Mutating a minibinder against an acyl-CoA thioesterase from Myxococcota

Target sequence: MGVVYYANYLRYFEGARAAYWRGLGRSYQDLVAWGVALPVVEAHCHYRRSAYYEDLLGIDVWVSELRGASLRFSYRVVRGDELIADGTTRHAVVGPDGRPRALPPQLRDAIPPVHRP

Starting binder sequence: MSQIEEVIEKVKKRFGFEKVEILSIDENGKVVTFKYKKKDGKESEATMRRYKLSDKLIAYEVVFEDDPDLDVWYLYDIKKGKFDDEPIFEMEEQ

A model of the two together, with the target as the first chain:
């Protein structure tokens, strides 16, 4: 019974973030080149249904909050039309010294506007 | 004085607030909402979030409801057991 261990959802979120940046024509290598990193400082996951190791899961990801030196991603994990899990990760924007700094304009300008519904 | 109380006092002093009142403390002290009164008598709210950025550094991010462009960070040096003397504002042009 290959039930997905709950910590694996955090790995799924990480992959989704990489895909998010690629969809904007960017990558984590661009962040390094601009001298910033986005460590996860908070993560939440709500497990709605069991998923199995062999399941084909899709993940929706978007920026749900954007501030001067932090941002939040939101996620929905689906199997077909079925919602399996949802969650968020919050990231600090830090420089090479590990201290907060503003998100580079090149990345900030690429992120779609965060709107209330 | 707790780290939370110390940050609130630093905010009050830096911005010249007349009064600051904690409204809520959530998530075991990770999220604090407080109300402040400015010298002109106007009141607003701020949210403080605690992050552990590394084994060496805890950060408190303070965001103000009536000034959303202001994102102020107070940094606590774990080894020294005290806050840095100066907070960090946005590092790039606004």

Every structure and effect described here comes from a computed prediction, and none has been measured.

1. L53I is predicted to make the binder hold the target less well than the starting design does. L53, on the binder's third strand, rests against target P100, and with isoleucine there the complex cannot be placed with confidence. The two side chains are equally large and greasy, so shape may be the issue: isoleucine branches right next to the backbone and may not reach the proline in the same way. The starting design stays.

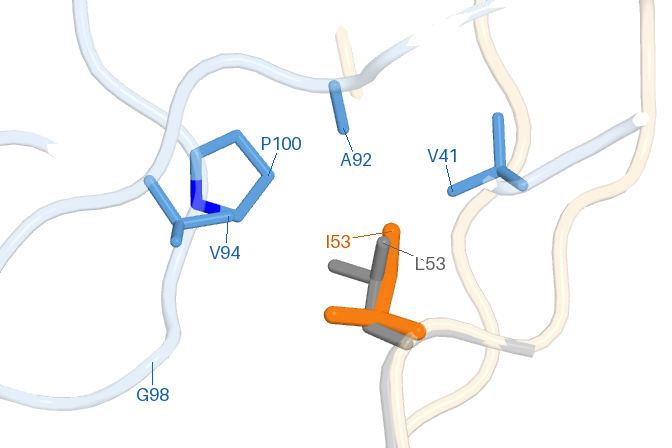
Binder mutation L53I near target V41, V94 and P100, with the old side chain in gray, the new one in orange and target residues in blue. Dashes in these pictures mark polar contacts in a single prediction; some don't hold up in repeat predictions, and the text doesn't count them.

2. The binder bearing R49Q and L53F is expected to stick worse than the starting design. R49, also on strand 3, forms a salt bridge with target E42 and lies against target R90, despite the like charges of R90 and R67 nearby. Glutamine gives up that salt bridge, while phenylalanine puts a bulkier ring where leucine meets target P100. No reliable pose emerges, and either mutation could be responsible.

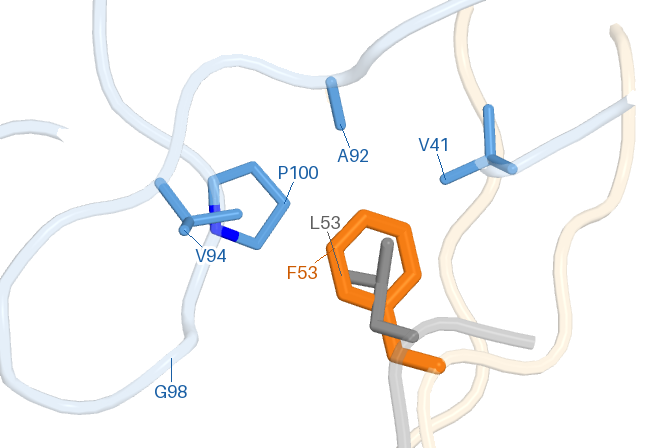
L53F with target V41, A92, V94 and P100.

3. M91F is predicted to improve binding by a large margin. M91, in a loop near the binder's C-terminus, packs only on target R101. Phenylalanine keeps that contact and also reaches target G68, A69, P100 and A102. Glycine, alanine and proline leave a fairly open surface, which a flat, rigid ring plausibly covers better than a flexible methionine. Elsewhere, binder W73 picks up target A92, L53 leaves target P100, and binder E27 no longer sits near the like-charged target E42. This becomes the best design so far.

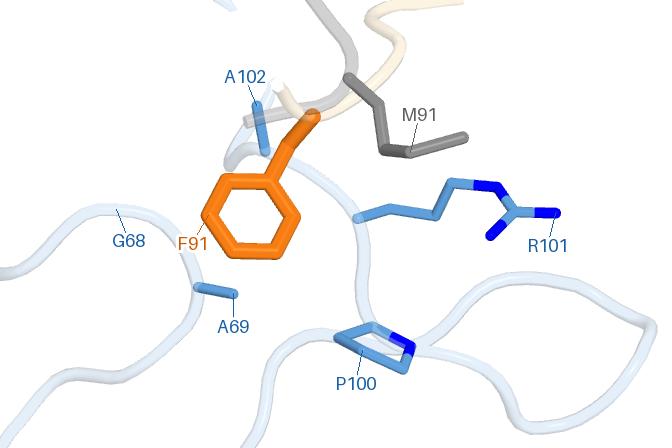
M91F with target G68, A69, P100, R101 and A102.

4. With L53F and V63S applied, modelled binding is much weaker than in the best design so far. In that design, binder L53 packs on target V94, and V63, on strand 4, packs on target R67. Serine offers the arginine little nonpolar surface, and phenylalanine may crowd the space that leucine fills. The mutant has no trustworthy pose to check either idea against. L53F has now appeared in two losing mutants, though never alone.

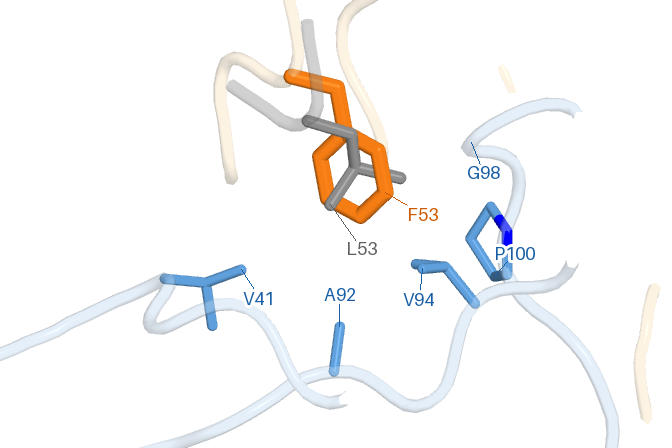
L53F with target A92, V94, G98 and P100.

5. The V63W and W73T mutant falls far short of the best design so far in predicted binding. W73, on binder strand 5, spreads over target A69, A92 and P100, an area threonine is too small to cover. Losing that ring is a likely cost, and a tryptophan at 63 does not make up for it beside target R67. With two changes and an uncertain pose, we cannot tell whether W63 is harmful in itself.

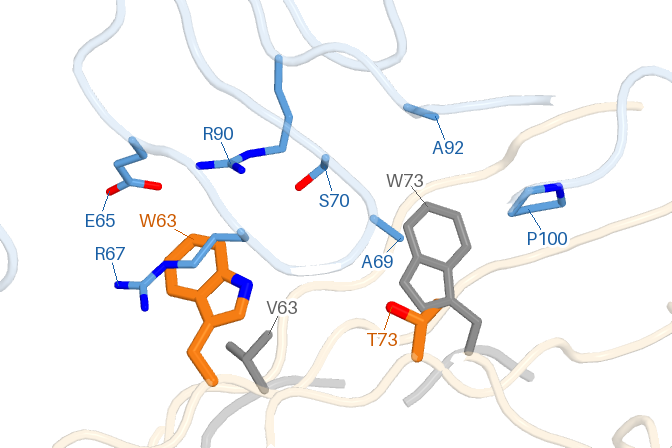
V63W and W73T with target R67, A69, S70, A92 and P100.

6. S44G is expected to give a worse binder. Position 44, on binder strand 3, makes no lasting contact with the target as either serine or glycine. Binder L53 regains target P100 and W73 loses target A92, but those shifts do not clearly explain the drop. Glycine is flexible and generally a poor strand former, so it may loosen the sheet that carries the binding residues.

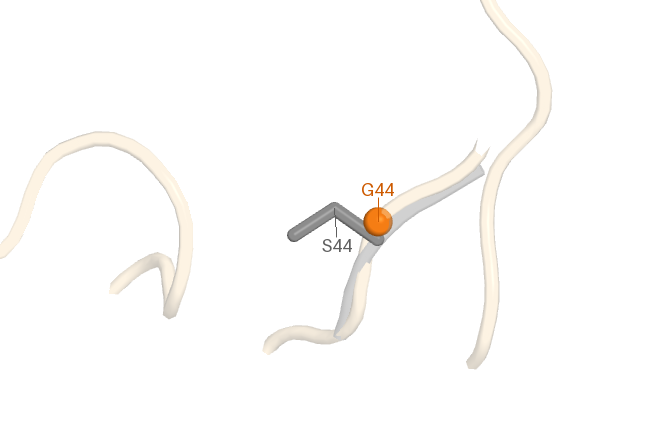
S44G on the binder, with no target residue close enough to draw.

7. E61W together with E92Q is predicted to make the binder far worse. E61, on binder strand 4, hydrogen-bonds to target S70 and carries a charge that suits the neighboring target R67. Tryptophan replaces that acid with a large neutral ring. Binder E92, in the terminal loop, bonds to target A102 backbone to backbone, which glutamine could in principle do too. That makes E61W the likelier culprit, although the pose is too uncertain to confirm it.

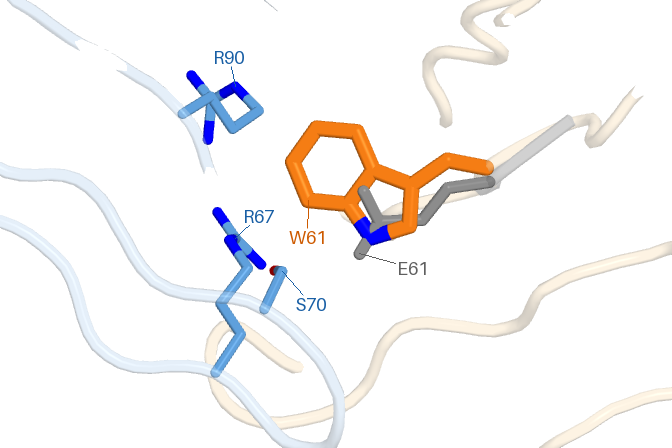
E61W with target R67, S70 and R90.

8. The binder carrying L57E and D71E is expected to stick much less well than the best design so far. L57, on strand 4, only grazes target G98 and R99. D71, on strand 5, lies against target R67 and G68 and hydrogen-bonds to the backbone of G68 and A69. Glutamate keeps the charge but adds a carbon, which could push the acid out of register with those backbone groups. No dependable pose results, and L57E may share the blame.

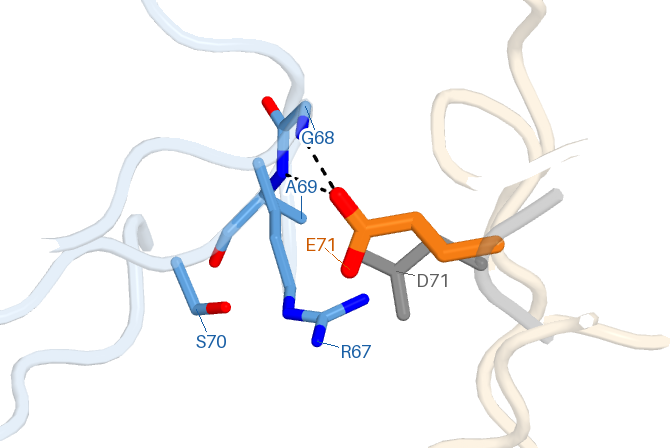
D71E with target R67, G68, A69 and S70.

9. R49N with Y51R is predicted to impair binding severely. These strand 3 mutations effectively move the binder's arginine two positions along. N49 loses the salt bridge to target E42 and the packing on target R90, and only brushes R67. R51 takes over the salt bridge and still touches target V41, but it lacks the tyrosine's packing on R90 and brings its charge close to both R67 and R90. Binder W73 and E93 also lose contacts, while L53 and E61 gain some. Keeping a salt bridge to E42 is apparently not enough when the packing around it goes.

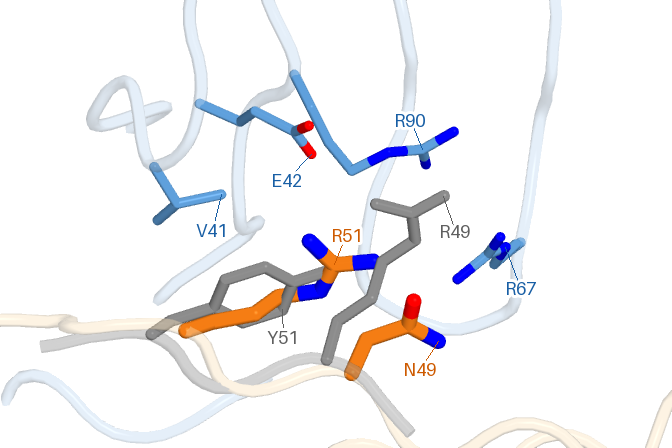
R49N and Y51R with target V41, E42, R67 and R90.

10. With V63F and D84E in place, computed binding is enhanced. Both positions keep their partners: binder F63 packs on target R67, and E84, on strand 6, forms the salt bridge to target R99 that the aspartate did. Binder E61 also gains a salt bridge with R67, although that arginine now sits nearer the like-charged binder R49. An aromatic face is a good partner for arginine and may help position it, but the longer acid at 84 could also contribute. Both mutations are carried forward.

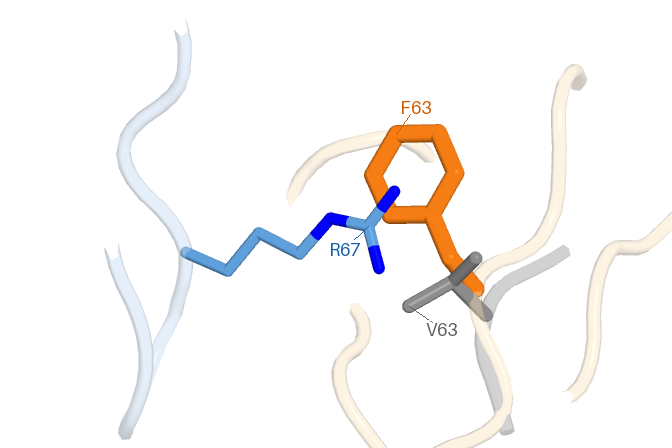
V63F with target R67.

11. In predicted binding, the E61H and P68D mutant badly underperforms the best design so far. Histidine is mostly neutral, so it is a poor substitute in binder E61's salt bridge with target R67, and it may also miss the hydrogen bond to target S70. P68, in a binder loop, packs on target R116. Aspartate could complement that arginine's charge, but it removes the proline's stiffness. The complex is not placed reliably, so neither effect can be singled out.

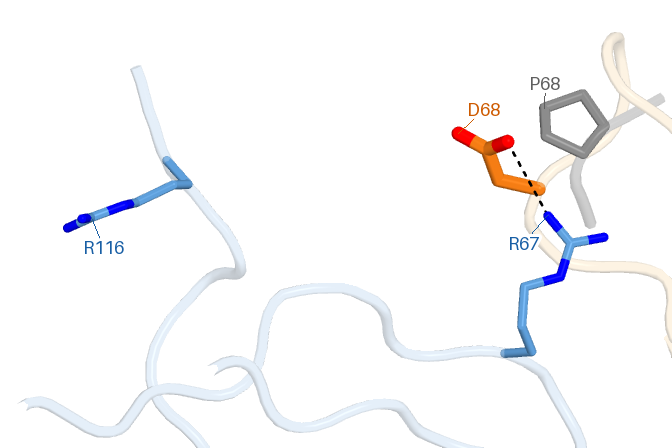
P68D with target R67 and R116.

12. I25V plus I88T is expected to make a better binder. Position 25, on binder strand 1, has no steady target contact before or after, and T88, on strand 7, gives up the isoleucine's faint contact with target R99 and P100. The pose shifts, however. Binder F89 takes over target G68 and A69 from F91, which now lies against target L66, R67, R108 and R116. Binder L53 returns to target P100, while P68 stops packing on R116. The gain may come from this new seating of the two rings, though the contacts do not show which mutation causes it. Both are kept.

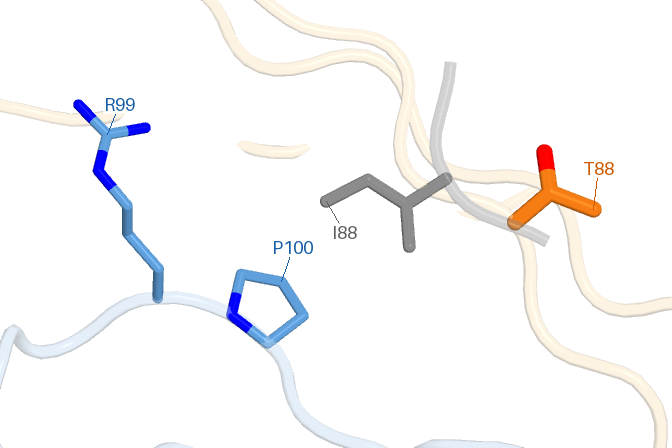
I88T with target R99 and P100.

13. V31I combined with F91Y is predicted to make the binder worse. Position 31, on binder strand 2, just skims target E42 with either side chain. Y91 gains a hydrogen bond to target R108 and packs on G68, A102 and R108, but leaves the phenylalanine's contacts with L66, R67 and R116. Binder L53 also loses target P100, and P68 loses its backbone hydrogen bond to R116. The hydroxyl may draw the ring into a less useful position, though V31I cannot be ruled out.

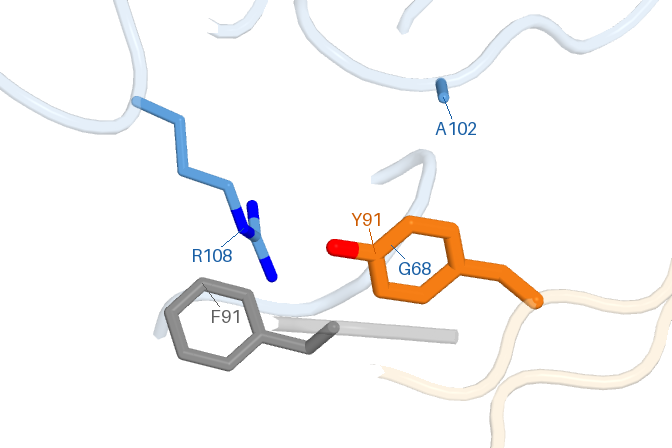
F91Y with target G68, A102 and R108, with the old binder laid onto the new pose.

14. The binder bearing F63L and F89Y is expected to stick worse than the best design so far. L63 still packs on target R67, but binder E61's salt bridge to that arginine disappears. On strand 7, F89 covers target G68, A69, P100, R101 and A102, whereas Y89 keeps only P100. Binder L53 loses P100 as well, and new contacts from binder P68, L75 and F91 apparently do not compensate. Both the missing ring at 63 and the added hydroxyl at 89 are plausible causes.

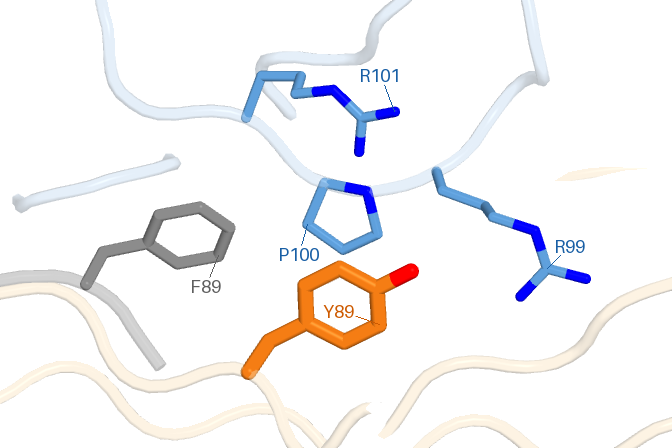
F89Y with target R99, P100 and R101, with the old binder laid onto the new pose.

15. D71S with W73F is predicted to weaken binding a great deal. Binder S71 makes only glancing contact with target R67, G68 and A69, and the aspartate's hydrogen bonds to the target backbone are gone. Binder F73 still packs on target A69 and P100, as tryptophan did, which points toward position 71 without proving it. The pose shifts too: binder E61 loses its salt bridge to target R67 and Y51 leaves target E42, while E93 gains a salt bridge with target R108.

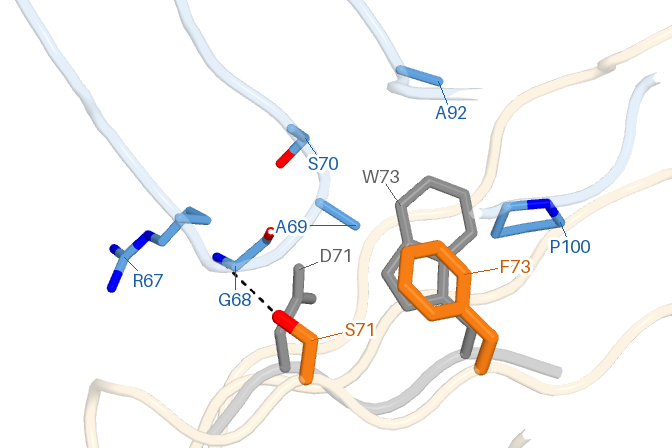
D71S and W73F with target R67, G68, A69, S70 and P100.

16. With Y51I and L75F applied, modelled binding is greatly reduced. Binder Y51 spans target V41, E42 and R90, and isoleucine has neither its reach nor its flat face. Binder L75, on strand 5, packs on target P100, where phenylalanine might crowd the other side chains gathered around that proline. Both explanations are tentative, since the mutant has no convincing pose.

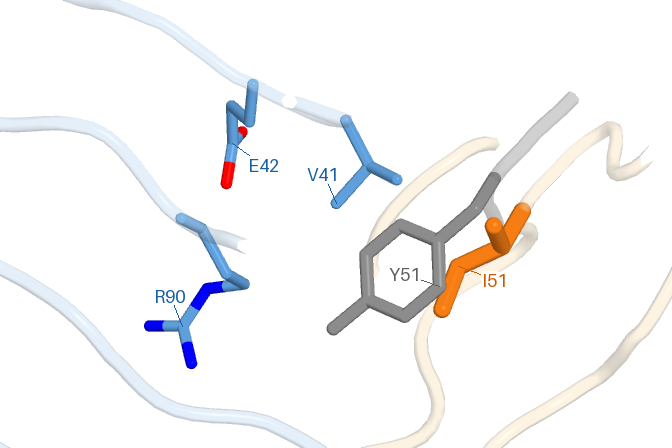
Y51I with target V41, E42 and R90.

The best design overall is mutant 12, which carries I25V, V63F, D84E, I88T and M91F. It has a confidently modelled interface and is predicted to bind far better than the starting design.

Final binder sequence: MSQIEEVIEKVKKRFGFEKVEILSVDENGKVVTFKYKKKDGKESEATMRRYKLSDKLIAYEVFFEDDPDLDVWYLYDIKKGKFEDEPTFEFEEQ

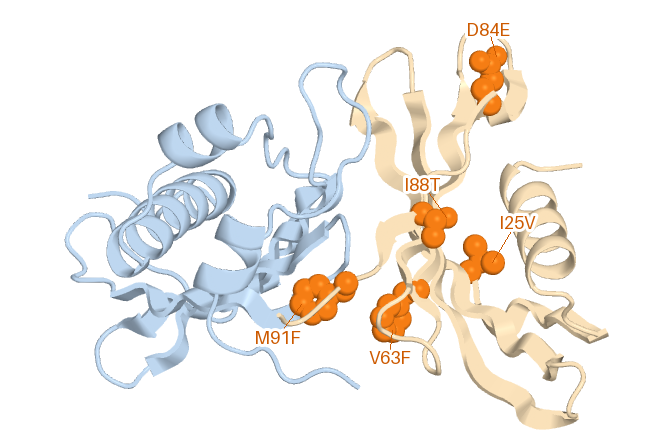
The final complex, with the target in pale blue, the binder in pale orange and the side chains that differ from the start as orange spheres.

The predictions favor a binder that covers the target's G68–A69 and P100–A102 loops with aromatic and nonpolar side chains. Binder W73 and F89 bridge the two loops, and L53 and L75 close in around P100. Phenylalanine at 91 has the clearest support as a single mutation, and in the final pose it packs on target L66 and nearby arginines.

Around that core, the favored designs meet the target's arginines with both packing and opposite charge. Binder F63 and E61 share target R67, with E61 also bonding to S70, while binder L57 lies against target R99 and D69 pairs with target R116. Binder D71 supplies a short acid for the backbone of target G68 and A69. Binder R49 and Y51 provide a positive charge for target E42 and a ring across V41 and R90.

The predictions disfavor isoleucine at binder position 53 and glycine at 44, each tested alone. The other cautions come from paired mutations and are less certain: avoid replacing R49 or the acids at 61 and 71, giving up the rings at 51 and 73, enlarging the leucines at 53 and 75, or adding a hydroxyl to the phenylalanines at 89 and 91.